# Shaping a minibinder for a TusA family protein

The target is a sulfurtransferase TusA family protein from an unclassified Psychrobacter, and the sequence may cover only one domain.

Target sequence: MSLSAHTAPTDAQPWLAKLPTEITETLTAPIETFIDGRNLACPMPLLKTKVGLRTVNMGNMLYLLATDPNSQTDIQAFCRQSNLPLYQYTTPNDTTEGFVYHFFILKSQ

Starting binder, 79 residues: DVILRLRRFIKNNNNSLITIIARSFIRFLESGDGSPEEYVERYERFAKEFRKVIEEDDDDEEVKKSARELIDIIKELRQ

Predicted structure:
Amino acid sequence: MSLSAHTAPTDAQPWLAKLPTEITETLTAPIETFIDGRNLACPMPLLKTKVGLRTVNMGNMLYLLATDPNSQTDIQAFCRQSNLPLYQYTTPNDTTEGFVYHFFILKSQ
Amino acid sequence: DVILRLRRFIKNNNNSLITIIARSFIRFLESGDGSPEEYVERYERFAKEFRKVIEEDDDDEEVKKSARELIDIIKELRQ
């Protein structure tokens, strides 16, 4: 388990455990805030991300889950225009058809 | 047409968050997914939370004016 995964919020840890170790080992910055945006329609996951970033310290990450495929476009555009590094990974949704989208956003600005 | 108003709104605005949100609504409307009830619920919930974000985070009155305009456009979906 990477150092970033060790210090992540408790609610995030089961979700981090679903990711391959090589993915979580590439996340070298601490995960400070976790947002469970599953089952929220766009653009709500983006809005929660904007709010959540207010409390993330410079150099740390926000971790967002979403299930609406259109969140990928929203989050990618937001990070590109805000010059925030974005790391993504996708896992199957355990309870329904579809996917869970995992977003890690580094507050470097 | 709500889509046309959203496209004009994007053309006249430079705030990146607000224009990303407007494009997100255009994509939803153009997809044809969802019932009229889902449209209303999505936009009422969004408008409530978006007003809070604008009032707390941003002191720029021009940005707040643009955000309120976006909400007004989106409210037409209730009709």

The target's site comprises a loop at A41–P43 and helical surfaces spanning M44–R54 and N70–Q81. The binder faces it with helices 2 and 3. Every structure and outcome here is computed, with nothing measured in a lab. Each step edits the baseline, the best design so far, and is compared with it.

## The helices facing the target's P43, L46 and L47

Step 1. What does L17→R/F25→M/F46→I do to the starting binder?

Prediction: It ranks far worse, with no reliable binding pose. Binder L17 rests against the target's L46, K50 and F78, while both phenylalanines cover target P43. Placing a charge in a largely nonpolar patch and removing two rings could each contribute.

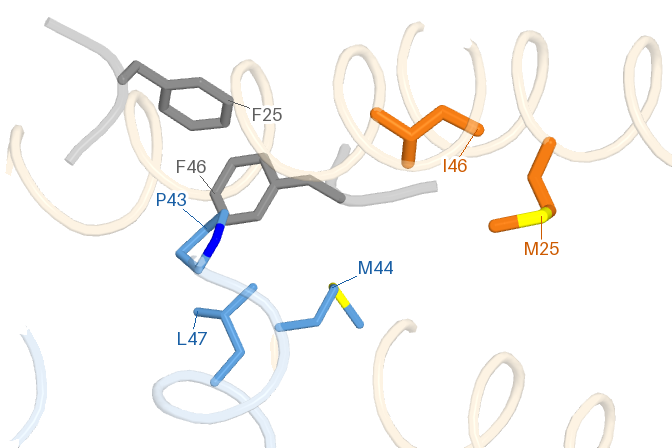
Binder edits F46→I/F25→M beside target P43, M44 and L47, with old side chains gray, new ones orange and target residues blue. Each close-up shows one of several predicted models, with close polar atoms joined by dashes; only those that persist from model to model count as bonds in the text.

Step 2. How does F50→L/D57→N fare, in helix 3 and the following loop?

Prediction: The pair ranks far worse, and its placement is uncertain. In the baseline, binder F50 lies against target L47 and binder D57 forms a salt bridge with target R54. Leucine offers less surface and asparagine has no charge, but their effects cannot be separated here.

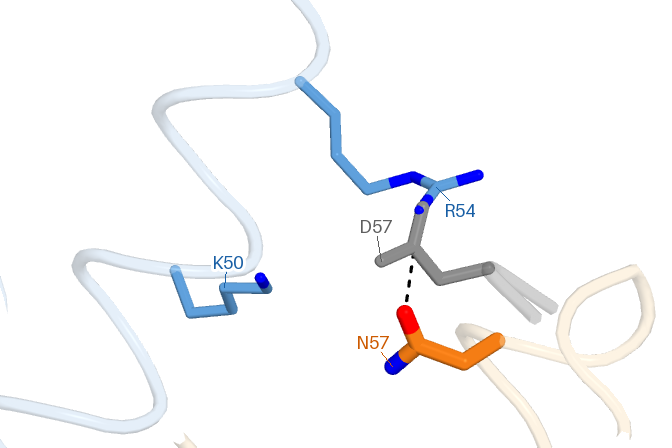
Binder edit D57→N with target K50 and R54.

Step 3. What follows from L17→E/E49→N/E56→W?

Prediction: This variant ranks far worse and finds no dependable pose. Binder E49 normally touches target M44, and binder E56 pairs with target R54, a bridge tryptophan cannot make. Glutamate at 17 may also be costly to bury beside the target's L46 and F78, despite its nearby K50.

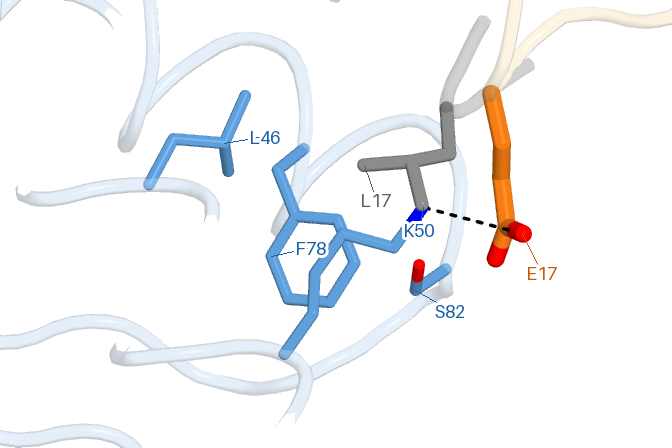
Binder edit L17→E with target L46, K50, F78 and S82.

Step 4. How does helix 3 take R42→A/R45→H?

Prediction: The design ranks worse, and the binder sits differently. Binder R42 touches target A41 and hydrogen-bonds to the target's C42 backbone, whereas alanine only grazes target L47. Binder 45 goes from brushing target M44 to leaning on P43 and L47. Having so little side chain at 42 may permit the shift.

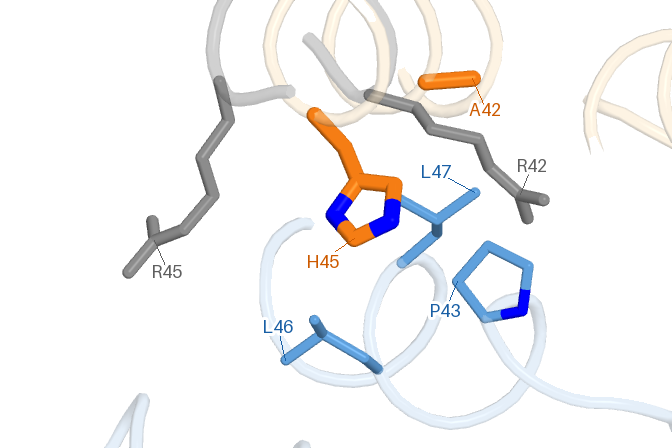
Binder edits R45→H/R42→A with target P43, L46 and L47, the old binder laid onto the new pose.

Step 5. Where does L17→F/R45→A land?

Prediction: It ranks better and becomes the baseline. Binder F17 keeps leucine's contacts with the target's L46, K50 and F78 and also reaches L47, while binder S16 gains a hydrogen bond to target Q81. Position 45 still only brushes target M44. Fuller nonpolar packing is a plausible cause, though neither edit is isolated.

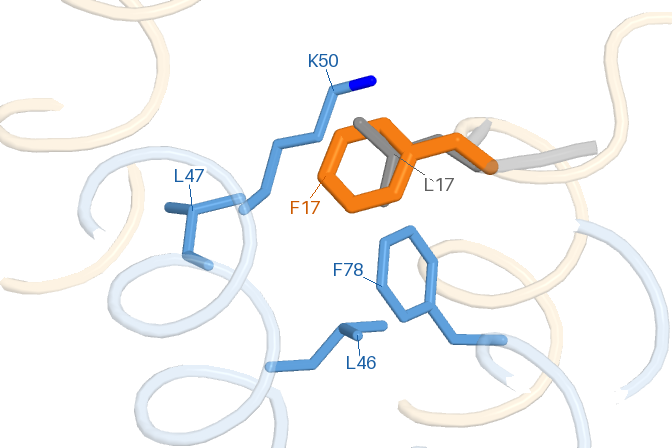
Binder edit L17→F with target L46, L47, K50 and F78.

## The target's M44–R54 helix and its surroundings

Step 6. What comes of E49→L/I54→F, both in helix 3?

Prediction: Together they rank worse. Leucine preserves binder E49's packing against the target's M44 and L47 but drops its salt bridge to K48. Binder 54 has no lasting target contact in either form. The cost could lie in the missing bridge or in fitting a ring within the binder.

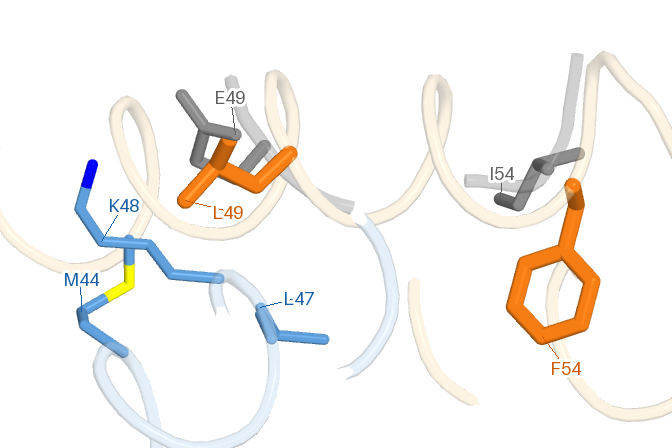
Binder edits E49→L/I54→F with target M44, L47 and K48.

Step 7. How does helix 2 respond to F17→K/I21→V/R27→Q?

Prediction: The result ranks far worse, without a trustworthy pose. Lysine puts a charge where binder F17 meets the nonpolar patch, and valine shortens binder I21, which touches target P43. Glutamine cannot reproduce binder R27's salt bridge to target D74. Any of these might matter.

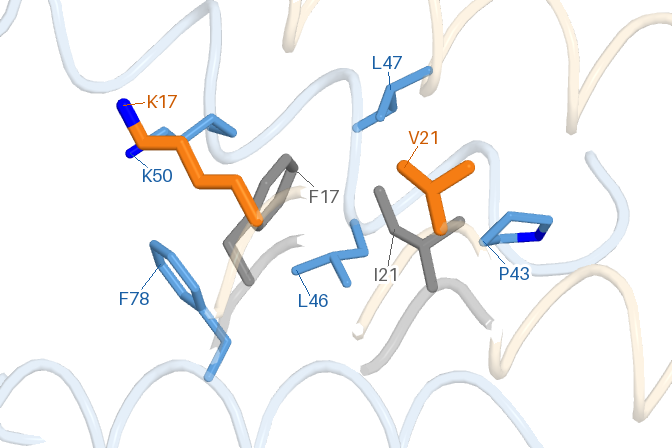
Binder edits F17→K/I21→V with target P43, L46, L47, K50 and F78, the variant laid onto the earlier pose.

Step 8. What is the effect of L4→D/R42→L/E56→G?

Prediction: The trio ranks better and is carried forward. Binder 42 trades its hydrogen bond to target C42 for nonpolar contact with M44. Binder G56 gives up the salt bridge to target R54, but binder D57 takes up that pairing and K52 adds a backbone hydrogen bond to the same arginine. Binder V53 now meets target K50, while binder I20 leaves target D74. Position 4, in helix 1, has no stable target contact. Helix 3 may simply seat more comfortably.

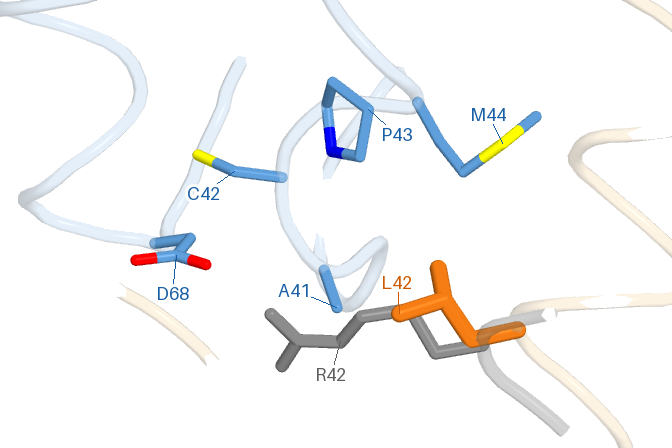
Binder edit R42→L with target A41, C42, P43, M44 and D68.

Step 9. What happens with I20→E/F28→Y/E49→R?

Prediction: It ranks far worse, and no clear pose emerges. Binder I20 nestles against the target's L46, A77 and F78, probably an awkward place for a charge. Arginine at 49 could repel target K48, the glutamate's partner. Binder F28 only skims target A41, so tyrosine's role is unclear.

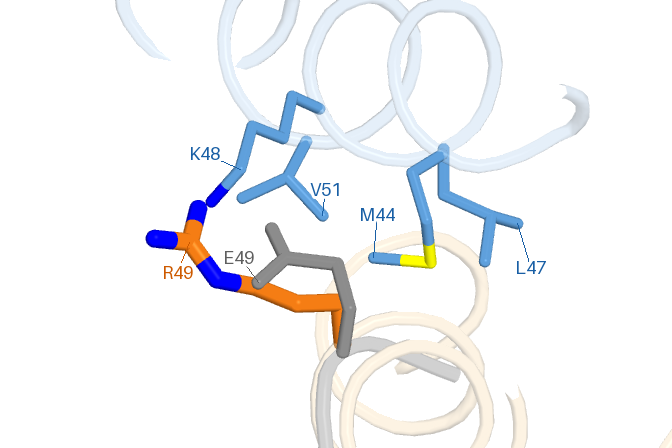
Binder edit E49→R with target M44, L47, K48 and V51, the variant laid onto the earlier pose.

Step 10. How does A45→D/V53→F/D57→S compare?

Prediction: It ranks about level, so the baseline stays. Binder 45 still touches target M44, and binder 53 keeps its contact with target K50 and its backbone hydrogen bond to R54. Serine loses binder D57's salt bridge to R54, suggesting that this bridge is dispensable here or that other changes offset it.

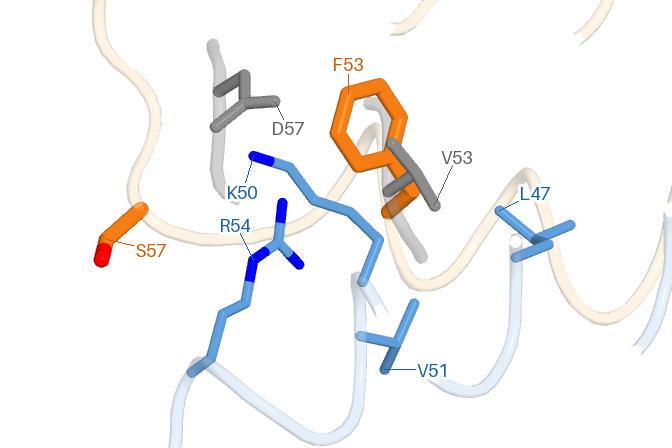
Binder edits V53→F/D57→S with target L47, K50, V51 and R54.

Step 11. What does L42→H/E49→L bring?

Prediction: This pair ranks better and forms the new baseline. Binder H42 leaves target M44 to touch A41 and hydrogen-bond to the C42 backbone, as the original arginine does. Binder L49 lies against the target's M44, L47 and K48 without the salt bridge. Nearby packing shifts too: binder I21 and V53 gain contacts while F17 and I20 lose some. Since E49→L also appears in step 6, its value seems to depend on the accompanying residues.

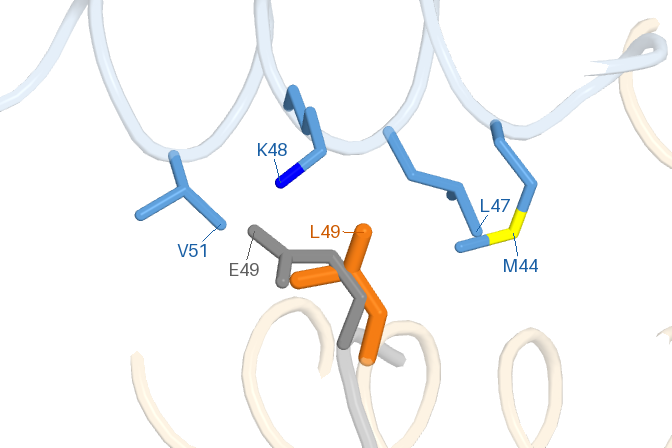
Binder edit E49→L with target M44, L47, K48 and V51.

## Around the target's P43, D74 and K50

Step 12. What about I21→K/S31→T/K52→V?

Prediction: The variant ranks far worse and has no convincing placement. Binder I21 sits among the target's P43, L46 and L47, making a buried lysine the likeliest problem. Binder S31 only grazes target N70, and binder K52 bonds to target R54 through its backbone, which valine retains.

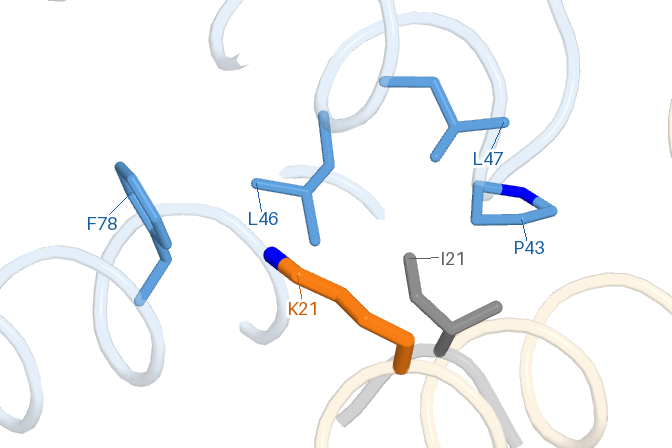
Binder edit I21→K with target P43, L46, L47 and F78, the variant laid onto the earlier pose.

Step 13. How does F17→W/S24→L/V53→E turn out?

Prediction: It ranks far worse, leaving the pose unresolved. Binder S24 fits against target P43 and hydrogen-bonds to D74, a bond leucine's side chain cannot form. Tryptophan may crowd the target's L46 and F78, and glutamate replaces binder V53's nonpolar contact with target L47 and K50.

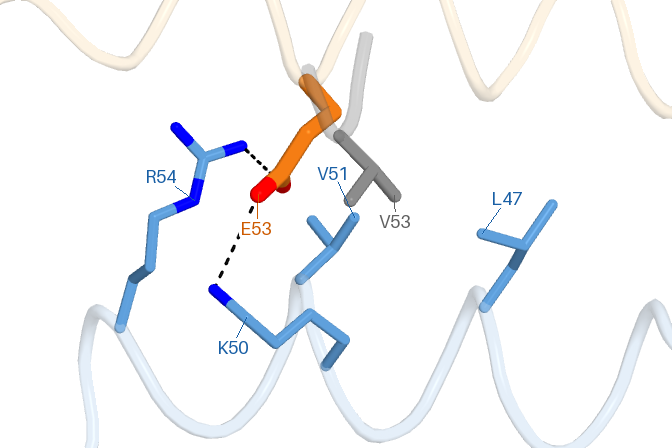
Binder edit V53→E with target L47, K50, V51 and R54.

Step 14. What results from S24→N/V53→Q?

Prediction: These edits rank far worse, with no credible pose. Asparagine can hydrogen-bond, but it may be too large for serine's place between the target's P43 and D74. Glutamine adds polarity beside target L47, so the blame cannot be assigned to either alone.

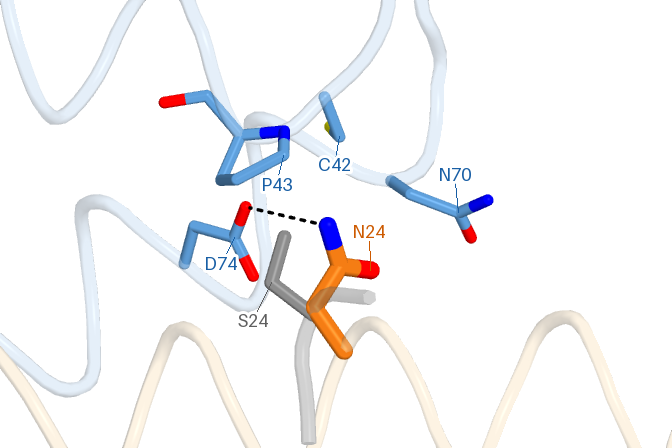
Binder edit S24→N with target C42, P43, N70 and D74.

Step 15. Where does I21→L/S24→R/F50→Y place the design?

Prediction: It ranks far worse, and its docking is uncertain. Arginine could in principle pair with target D74, but it is much longer than serine. Leucine reshapes the binder's contact with target P43, L46 and L47, and tyrosine adds a hydroxyl to the ring facing L47.

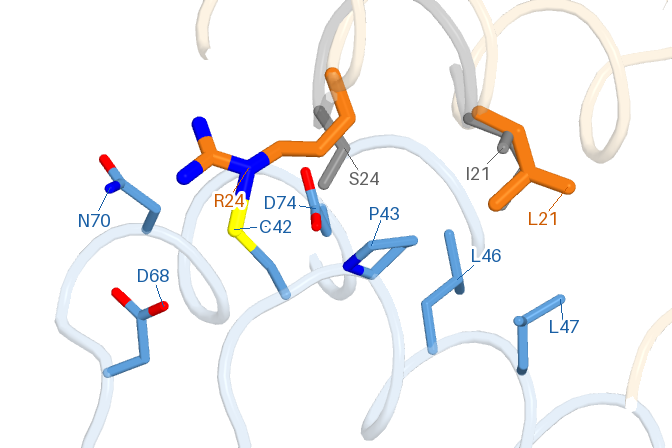
Binder edits S24→R/I21→L with target C42, P43, L46, L47, D68, N70 and D74.

## The face from the target's P43 to Q81

Step 16. How do the aromatic edits S16→Y/F46→W/V53→W perform?

Prediction: They rank far worse. Binder Y16 keeps target Q81 and adds a hydrogen bond to S82. Binder W46 holds target P43 but swaps L47 for M44, and binder W53 retains valine's contacts. The salt bridge to target R54 passes from binder D57 to D58. These contacts do not explain so large a drop.

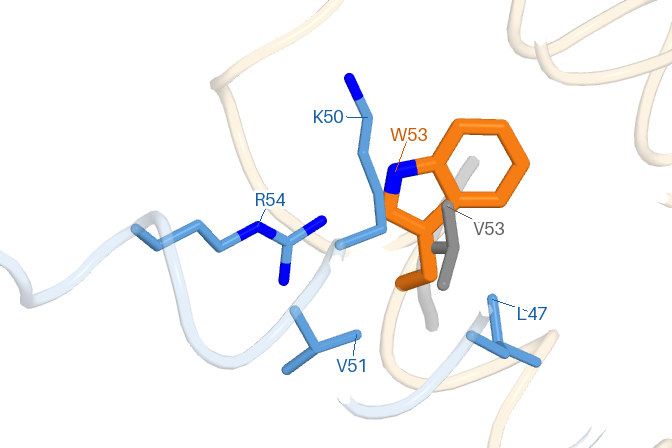
Binder edit V53→W with target L47, K50, V51 and R54.

Step 17. What does F46→S/L49→K/F50→L do in helix 3?

Prediction: The combination ranks far worse and yields no settled pose. All three original binder residues press on target L47. Serine and leucine shrink that nonpolar cover, while lysine brings positive charge near target K48. Either effect could plausibly undo the interface.

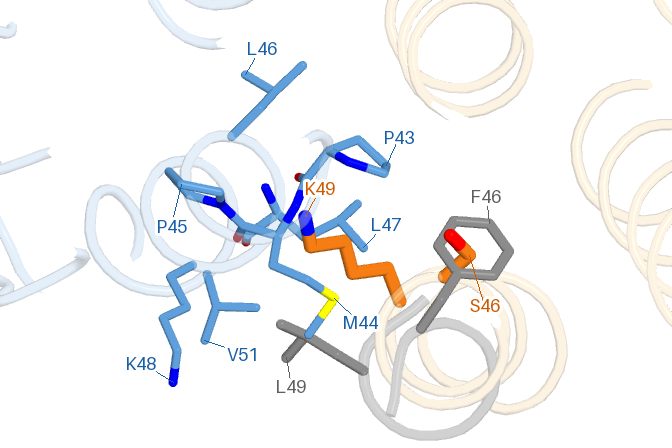
Binder edits L49→K/F46→S with target P43, M44, L47 and K48, the variant laid onto the earlier pose.

Step 18. How does F17→M/F25→W/E55→A rank?

Prediction: It ranks better and is kept. Binder M17 touches the same target residues as phenylalanine, L46, K50 and F78, and binder W25 stays on target P43. Binder 55 makes no steady target contact, and binder I21 loses P43 and L46. Flexible methionine or the broader ring may fit more snugly, but the contacts reveal no clear cause.

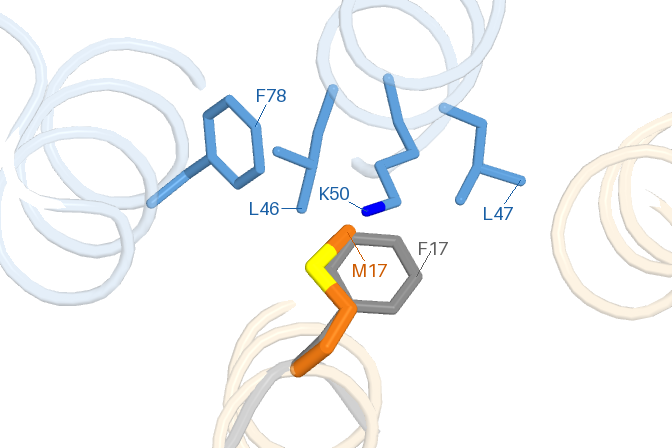
Binder edit F17→M with target L46, L47, K50 and F78.

## What this target wants

The best design is the one from step 18. It carries L4→D/L17→M/F25→W/R42→H/R45→A/E49→L/E55→A/E56→G and ranks far better than the start, with a confidently predicted interface.

Final binder: DVIDRLRRFIKNNNNSMITIIARSWIRFLESGDGSPEEYVEHYEAFAKLFRKVIAGDDDDEEVKKSARELIDIIKELRQ

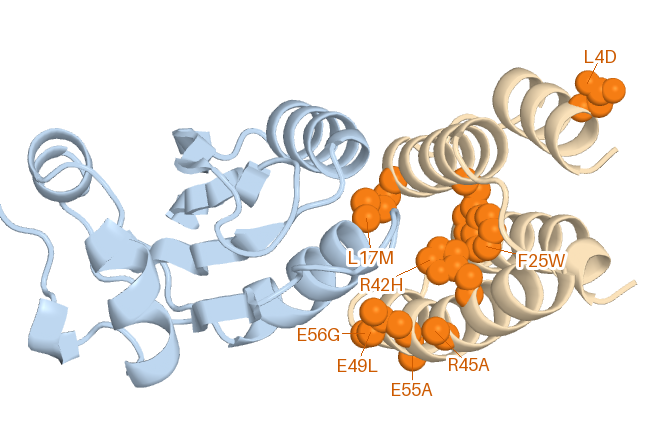
The whole final complex, target pale blue and binder pale orange, with side chains that differ from the start as orange spheres.

Because every step combines edits, preferences at single positions are inferences. The predictions favor a nonpolar center: methionine or phenylalanine at binder 17 against the target's L46, K50 and F78, isoleucines at 20 and 21, and an aromatic ring at 25 on target P43. Binder F46, F50 and a modest nonpolar residue at 53 cover target L47, joined by leucine at 49 when histidine occupies 42.

Around that center, they favor binder S24 and R27 facing target D74, and H42 bonding to the target's C42 backbone. The end of helix 3 holds target R54 through backbone hydrogen bonds and a salt bridge, though binder D57 appears replaceable in some settings.

The predictions argue against charges at binder 17, 20 or 21, larger residues at 24, positive charge at 49, polar residues at 53, and replacing the phenylalanines at 46 and 50. Adding several bulky rings at once also ranks far worse, even when most contacts survive.